# Mutating a minibinder against a RelE/ParE family toxin

The target, a type II toxin-antitoxin system RelE/ParE family toxin from Actinomycetes: MTERARIHRQWRWWSAPKTGRRIAREEFEALPLHGRAALAEAIHRWTKGQALPHEVKALADSGGLFELRVQVGHDPFRAVFFKDTTVHSVCVLAVYMNQQKLPKADKDLAIRRMRQWKGAGR

The starting design, a 63-residue minibinder: MSEEEELIDQIKLLYYRILGKLHKLMTSERFKRMSRRTRRFYRRVRRILRKEYYKFKKKNKGR

The predicted pose of the binder on its target:
Amino acid sequence: MTERARIHRQWRWWSAPKTGRRIAREEFEALPLHGRAALAEAIHRWTKGQALPHEVKALADSGGLFELRVQVGHDPFRAVFFKDTTVHSVCVLAVYMNQQKLPKADKDLAIRRMRQWKGAGR
Amino acid sequence: MSEEEELIDQIKLLYYRILGKLHKLMTSERFKRMSRRTRRFYRRVRRILRKEYYKFKKKNKGR
């Protein structure tokens, strides 16, 4: 397998452990079209190893979470994810923000979801 | 997560990207300056893409 194939990270949506329900996808799909479109473009770039400058930022004190960051006009959107394997990224949260900084409650939720995913062996 | 489920998710993301680009075009100042015939064409394209996405979602319900 070539090095380029290992850079192209497949995007997965976090699933609740008991039900398999893809809650993060539901959060993403509830976003307005302009947010979904902008994040989908950023996701596409990320999976190709071609994220734009400032598009991806490590989330401090999270144990491995990153923010995929987009802005459309005055509307900031975030997809919070972690690198689960060399070929997969798992999105644990998608939000439409009314402020520039991710709220603590959303950060804590994202951390809990990441831990649940890792604890379930998935 | 099966390979089929991953492919379905990728196709959904592609639809959002295409619909988003179309939306951006159709709300632009450039679009306002296009002919009535051209604007009608883009509205038809949007209708077709929305219909195909709905059919795709229905076929893959629960995935």

The site on the target combines a helical surface (Arg25, Phe28, Glu29, Leu33, Arg36, Ala37, Ala40, Glu41, Ile43 and His44) with strand residues such as Gln10, Arg12 and Trp13, plus Arg22 in a loop. The binder meets it mainly through its first helix.

None of these binders has been made or assayed, so every structure and outcome is a prediction. Each variant is compared with the parent, meaning the best design up to that point.

## Asp9 to Asn

Changing the binder's Asp9 to Asn makes the modelled interaction much weaker. In the parent, Asp9 rests against the target's Trp13 and forms salt bridges with its Arg22 and Arg25. The variant has no reliable pose. Asn is nearly the same size but neutral, which suggests that the charge matters here.

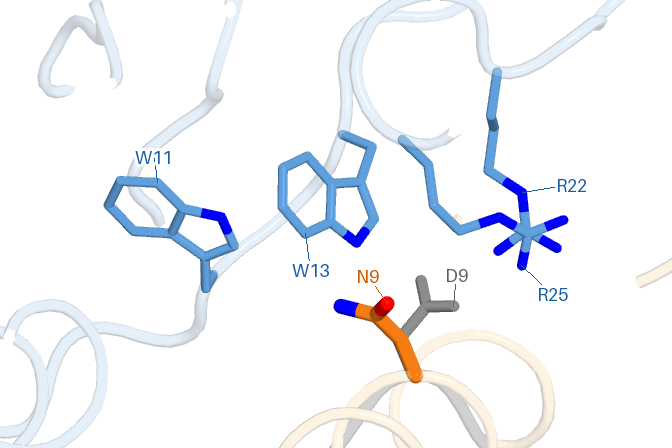
Asp9 to Asn, overlaid on the parent's pose near target Trp13, Arg22 and Arg25, with the old side chain gray, the new one orange and the target's residues blue. The close-ups each come from a single predicted structure, whose polar contacts are dashed; the text follows the consensus of the predictions, so the two can differ.

## Tyr16 to Met

With Tyr16 to Met, predicted affinity decreases sharply. The binder's tyrosine lies against the target's Phe28, Glu29 and Arg36 and hydrogen-bonds to Glu29. Met is hydrophobic but has neither the flat ring nor the hydroxyl, and either loss could explain why the model cannot settle on a complex.

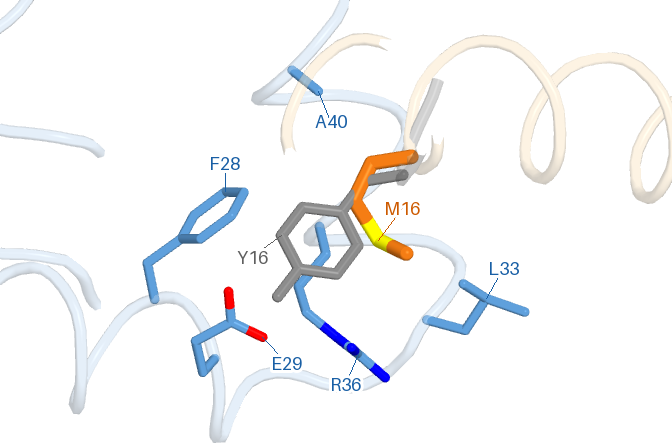
Tyr16 to Met, with target Phe28, Glu29, Leu33, Arg36 and Ala40.

## Asp9 to Asn, Leu13 to Tyr and Arg17 to Glu

This triple mutant is far less likely to bind, by the model, and its placement is uncertain. The parent's Leu13 sits on a hydrophobic patch made of target Phe28, Ala40 and Ile43. Its Arg17 lies along Ala40, Glu41 and His44, with a salt bridge to Glu41 and a hydrogen bond to His44.

Tyr might crowd the patch, and Glu would face a like charge. However, Asp9 to Asn is very damaging alone, so neither can be judged here.

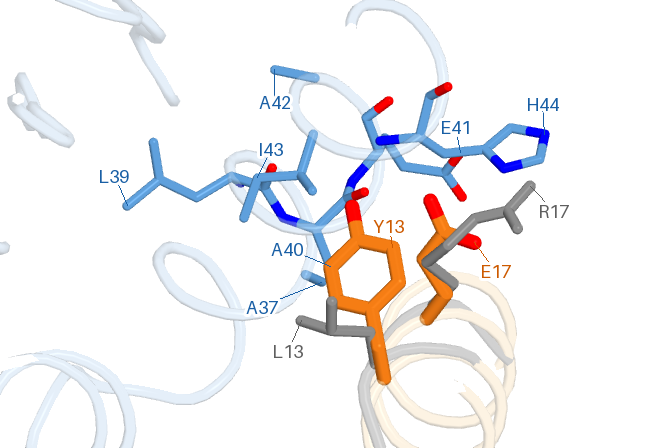
Leu13 to Tyr and Arg17 to Glu, overlaid on the parent's pose near target Ala40, Glu41, Ile43 and His44.

## Arg17 to Lys and Lys21 to Arg

Exchanging these two basic residues causes a large drop in predicted affinity. Both form salt bridges with the target's Glu41 in the parent, whereas the variant has no dependable pose. The net charge is unchanged, so side-chain shape or hydrogen bonding probably matters at one position or both.

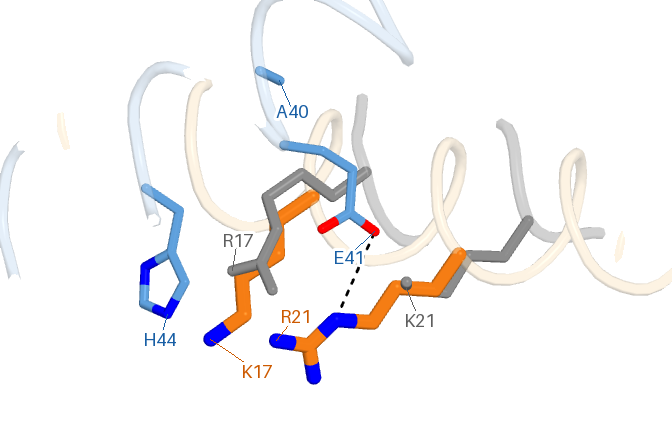
Arg17 to Lys and Lys21 to Arg, with target Ala40, Glu41 and His44.

## Lys12 to Arg

The modelled interaction gets stronger with Lys12 to Arg, and this variant becomes the parent. The binder's Lys12 sits near the like-charged target Arg25. The new arginine is close to both Arg22 and Arg25, but it also packs against Arg25. Flat guanidinium groups can stack despite their charge, which may help.

Elsewhere, the binder's Glu5 gains a salt bridge to target Arg22, while Leu13 loses its packing with Phe28 and Ala40. The benefit may therefore reflect a shift of the whole interface.

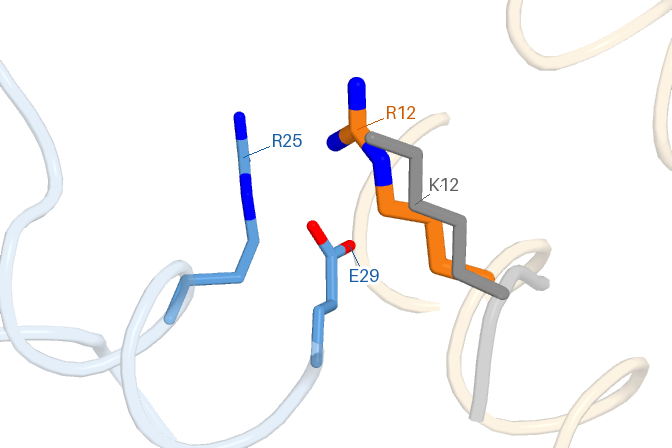
Lys12 to Arg, with target Arg25 and Glu29.

## Arg12 to Tyr, Lys21 to Arg and Arg63 to Val

Together, these binder mutations leave predicted affinity essentially unchanged, and the parent stays. Tyr12 keeps the packing against target Arg25 without the repulsion. Arg21 keeps the salt bridge to Glu41, and Val63 keeps the hydrogen bond to Arg25, which comes from its backbone.

The binder's Tyr53 and Lys57 gain a hydrogen bond and a salt bridge, respectively, with target Glu29, while Arg17 stops packing against Glu41. Gains and losses may be cancelling out.

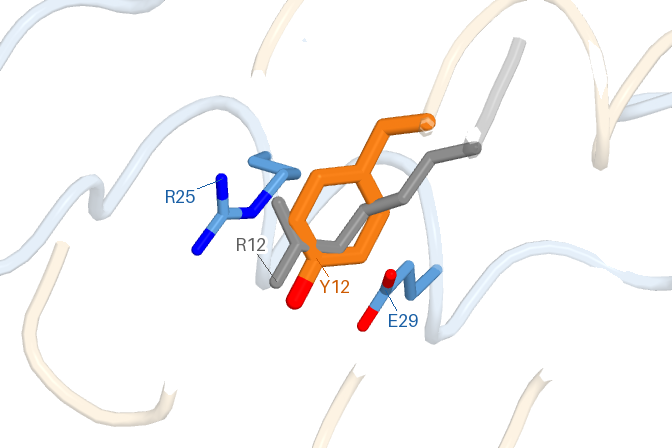
Arg12 to Tyr in the binder, with target Arg25 and Glu29.

## Asp9 to Ser

Asp9 to Ser leaves the binder much less likely to bind, by the model, with no well-defined complex. Ser can hydrogen-bond but cannot replace the salt bridges to target Arg22 and Arg25. Like the Asn variant, it points to a need for negative charge here.

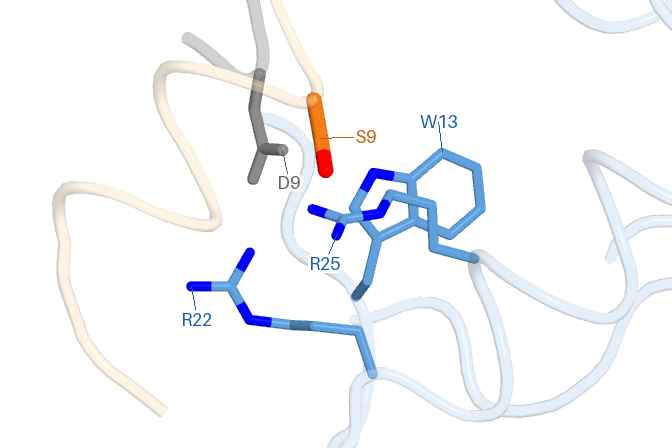
Asp9 to Ser, overlaid on the parent's pose near target Trp13, Arg22 and Arg25.

## Lys21 to Arg and His23 to Glu

Predicted affinity increases with this pair, and both mutations are carried forward. The binder's Arg21 retains the salt bridge to target Glu41. His23 packs against target Leu33 in the parent, whereas Glu23 only grazes it.

Along the same binder helix, Leu13 recovers its contacts with target Phe28 and Ala40, and Tyr16 gains packing against Arg36. A better-seated helix is a plausible explanation, though neither mutation can be credited alone.

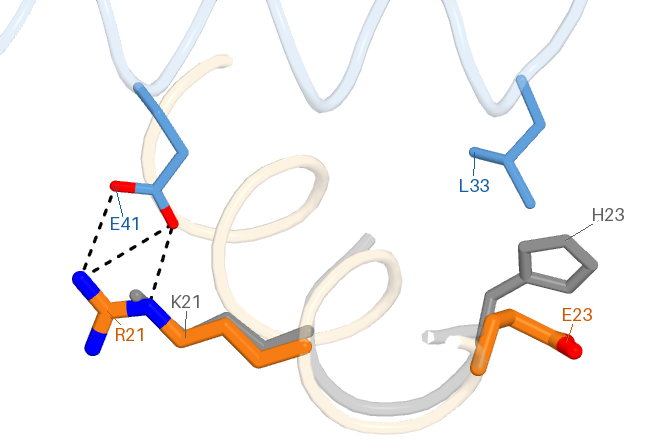
Lys21 to Arg and His23 to Glu, with target Leu33 and Glu41.

## Arg17 to Lys

On its own, Arg17 to Lys weakens the modelled interaction greatly. The binder's lysine still lies against target Glu41 and His44, but the salt bridge, the hydrogen bond to His44 and the packing on Ala40 are gone.

Arginine's longer reach and broad guanidinium group probably let it engage both polar partners at once. This mutation could also account for the result of the earlier exchange at positions 17 and 21.

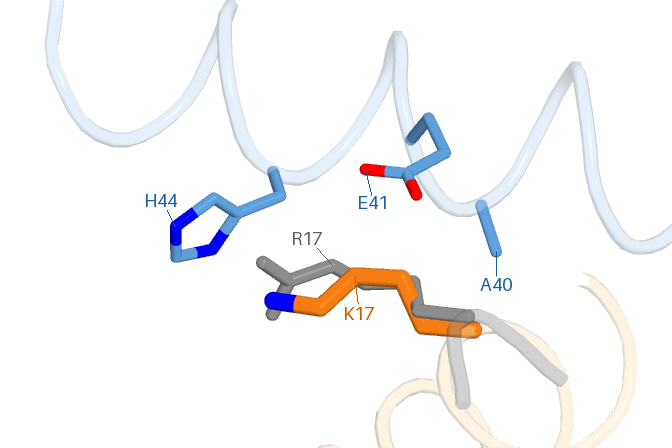
Arg17 to Lys, with target Ala40, Glu41 and His44.

## Glu5 to Lys and Arg17 to His

These two mutations bring a steep fall in predicted affinity, and the pose becomes unreliable. The binder's Glu5 pairs with target Arg22, so Lys would turn an attraction into a repulsion. His is shorter than Arg and mostly neutral, making it an unlikely partner for target Glu41. Either mutation could be responsible.

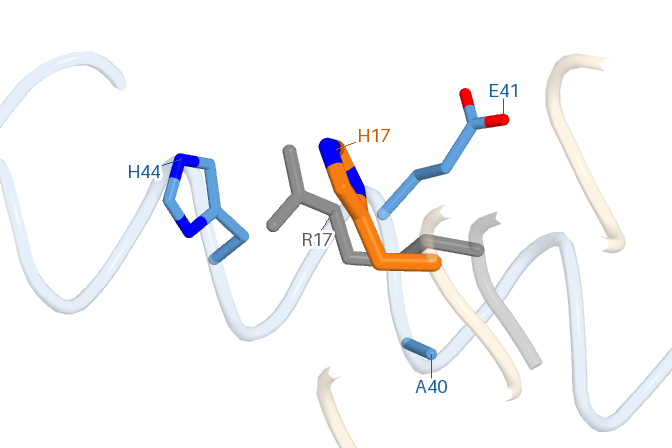
Arg17 to His, with target Ala40, Glu41 and His44.

## Arg21 to Phe

With Arg21 to Phe, the binder is less likely to bind, by the model. The salt bridge to target Glu41 disappears, and the ring finds no lasting contact. Binder Tyr16 also loses its packing against Glu29, and Arg17 its hydrogen bond to His44. A positive charge at position 21 may thus help steady the neighbouring contacts.

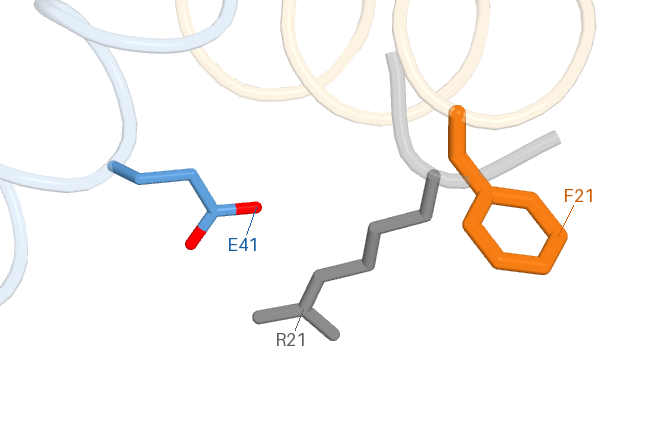
Arg21 to Phe, with target Glu41.

## Met1 to Gln, Gln10 to Lys and Arg63 to Val

The modelled interaction gets stronger with these binder mutations, and all three pass into the new parent. Met1 packs against the target's Arg12, whereas Gln1 only brushes the target's Arg12 and Arg22. The binder's Gln10 has no consistent partner, but the longer Lys10 hydrogen-bonds to the target's own Gln10.

In the C-terminal loop, Val63 keeps the backbone hydrogen bond to target Arg25 and adds one to Arg22. Removing a positive side chain near these arginines could help, but Val63 also appears in the earlier neutral variant, and the individual contributions cannot be separated.

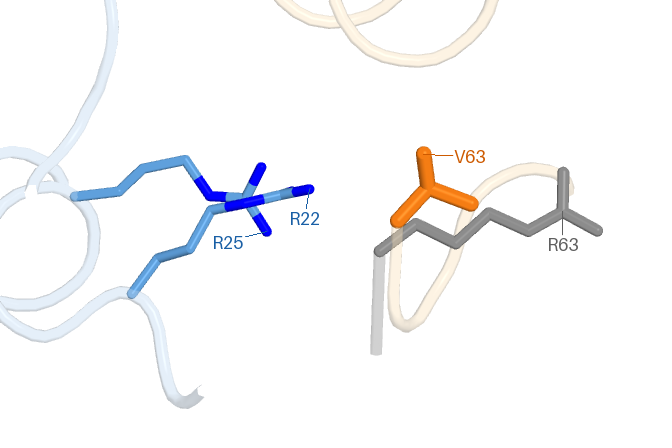
Arg63 to Val, with target Arg22 and Arg25.

## Tyr16 to Asn

Predicted affinity decreases heavily for Tyr16 to Asn, and the model finds no convincing pose. Asn can hydrogen-bond, but it is probably too small to cover target Phe28, Glu29 and Arg36. Taken with the Met variant, this suggests that the site favors tyrosine's combination of a broad ring and a polar tip.

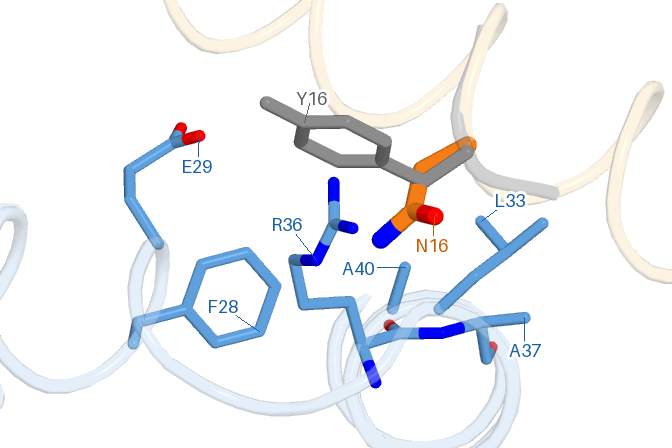
Tyr16 to Asn, overlaid on the parent's pose near target Phe28, Glu29 and Arg36.

## Gln1 to Asp, Arg17 to Tyr and Arg21 to Tyr

By the model, this combination is far less likely to bind, and no clear pose emerges. The tyrosines remove both of the binder's positive partners for target Glu41. That is a likelier cause than the mutation of Gln1, which makes only glancing contact, although Asp1 is not tested alone.

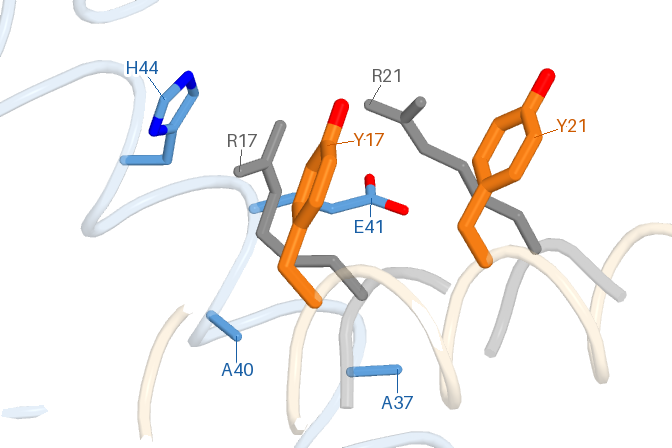
Arg17 to Tyr and Arg21 to Tyr, with target Ala37, Ala40, Glu41 and His44.

## Leu13 to Ile and Arg17 to Trp

The modelled interaction becomes much weaker with this pair, leaving the binder's position uncertain. Ile branches closer to the backbone than Leu and may fit target Phe28, Ala40 and Ile43 less well. Trp is bulky and cannot form a salt bridge with Glu41. Losing Arg17 could be enough, so the effect of Ile13 remains unknown.

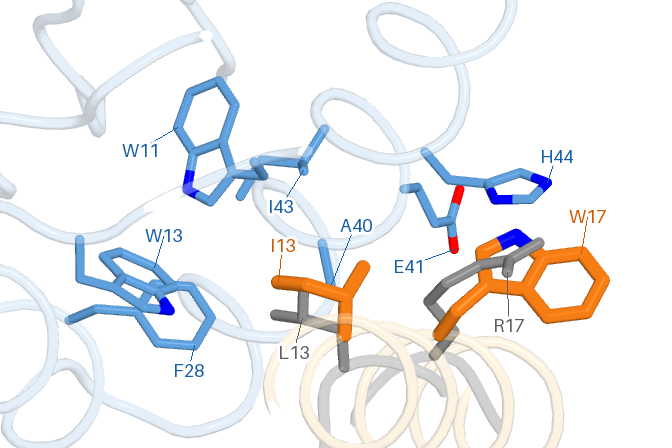
Leu13 to Ile and Arg17 to Trp, with target Phe28, Ala40, Glu41, Ile43 and His44.

## Lys10 to Arg, Arg17 to Lys and Arg21 to Leu

Predicted affinity falls a long way here, and there is no trustworthy pose. Lys17 is already harmful alone, and Leu21 removes the binder's other salt bridge to target Glu41. Against that background, we cannot tell whether Arg10 could keep the hydrogen bond to the target's Gln10.

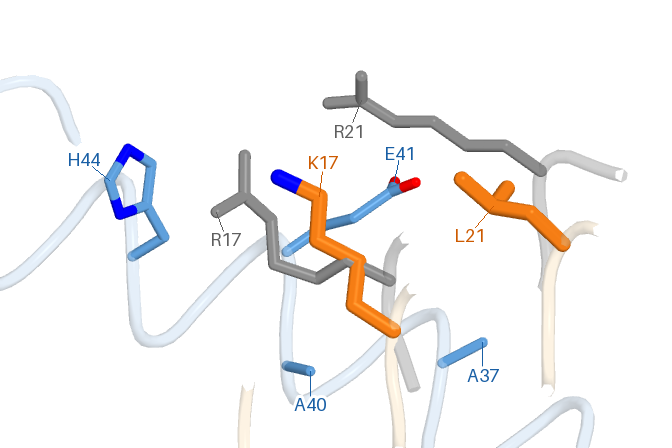
Arg17 to Lys and Arg21 to Leu, with target Ala37, Ala40, Glu41 and His44.

## Arg17 to Glu and Arg21 to Glu

Reversing both charges makes binding much less likely, by the model. The binder now offers carboxylates where its arginines paired with target Glu41. Lost attraction and added repulsion probably both contribute to the absence of a settled pose.

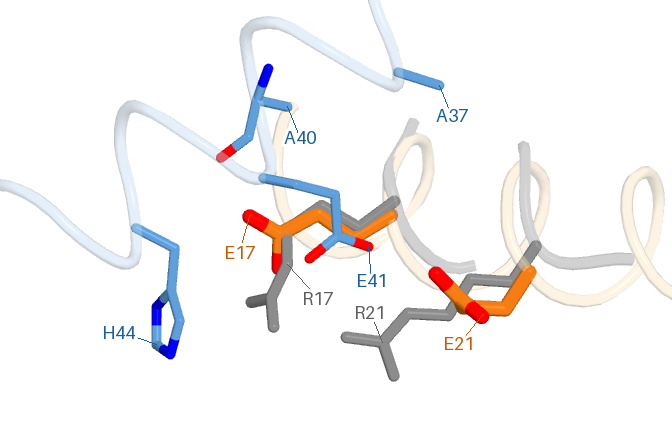
Arg17 to Glu and Arg21 to Glu, overlaid on the parent's pose near target Ala40, Glu41 and His44.

## The final design

The best design overall carries Met1 to Gln, Gln10 to Lys, Lys12 to Arg, Lys21 to Arg, His23 to Glu and Arg63 to Val. Its predicted affinity is far higher than the starting design's, and its interface is modelled with confidence.

Its sequence: QSEEEELIDKIRLLYYRILGRLEKLMTSERFKRMSRRTRRFYRRVRRILRKEYYKFKKKNKGV

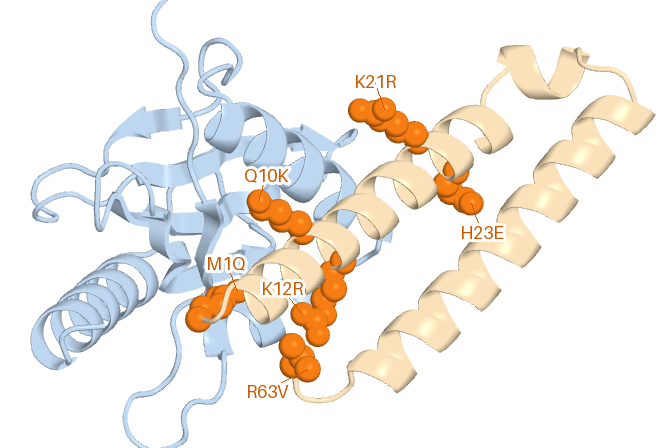
The whole final complex, with the target pale blue, the binder pale orange and the side chains that differ from the start as orange spheres.

## What this target wants from a binder

The predictions favor a helix with acidic residues at one end of its binding face, hydrophobic residues in the middle and basic residues at the other end. At the acidic end, binder Glu5, Glu6 and Asp9 pair with target Arg22, Arg12 and Arg25, respectively. Asp9 has the clearest support, since both neutral replacements are very costly.

In the middle, binder Tyr16 packs against target Phe28, Glu29 and Arg36 and hydrogen-bonds to Glu29. Leu13 covers Phe28, Ala40 and Ile43, although it is never mutated alone, and Leu19 contacts Leu33.

At the basic end, the model favors arginine specifically at binder position 17, facing target Glu41 and His44, and a positive side chain at 21, also facing Glu41. Around this core, it prefers Arg to Lys at binder position 12 despite the nearby positive charges. Binder Lys10 adds a hydrogen bond to target Gln10, and position 63 binds through its backbone with either Arg or Val.

The predictions argue against neutralizing Asp9, giving up the Tyr16 ring, replacing Arg17 even with Lys, or placing hydrophobic or acidic side chains opposite the target's Glu41.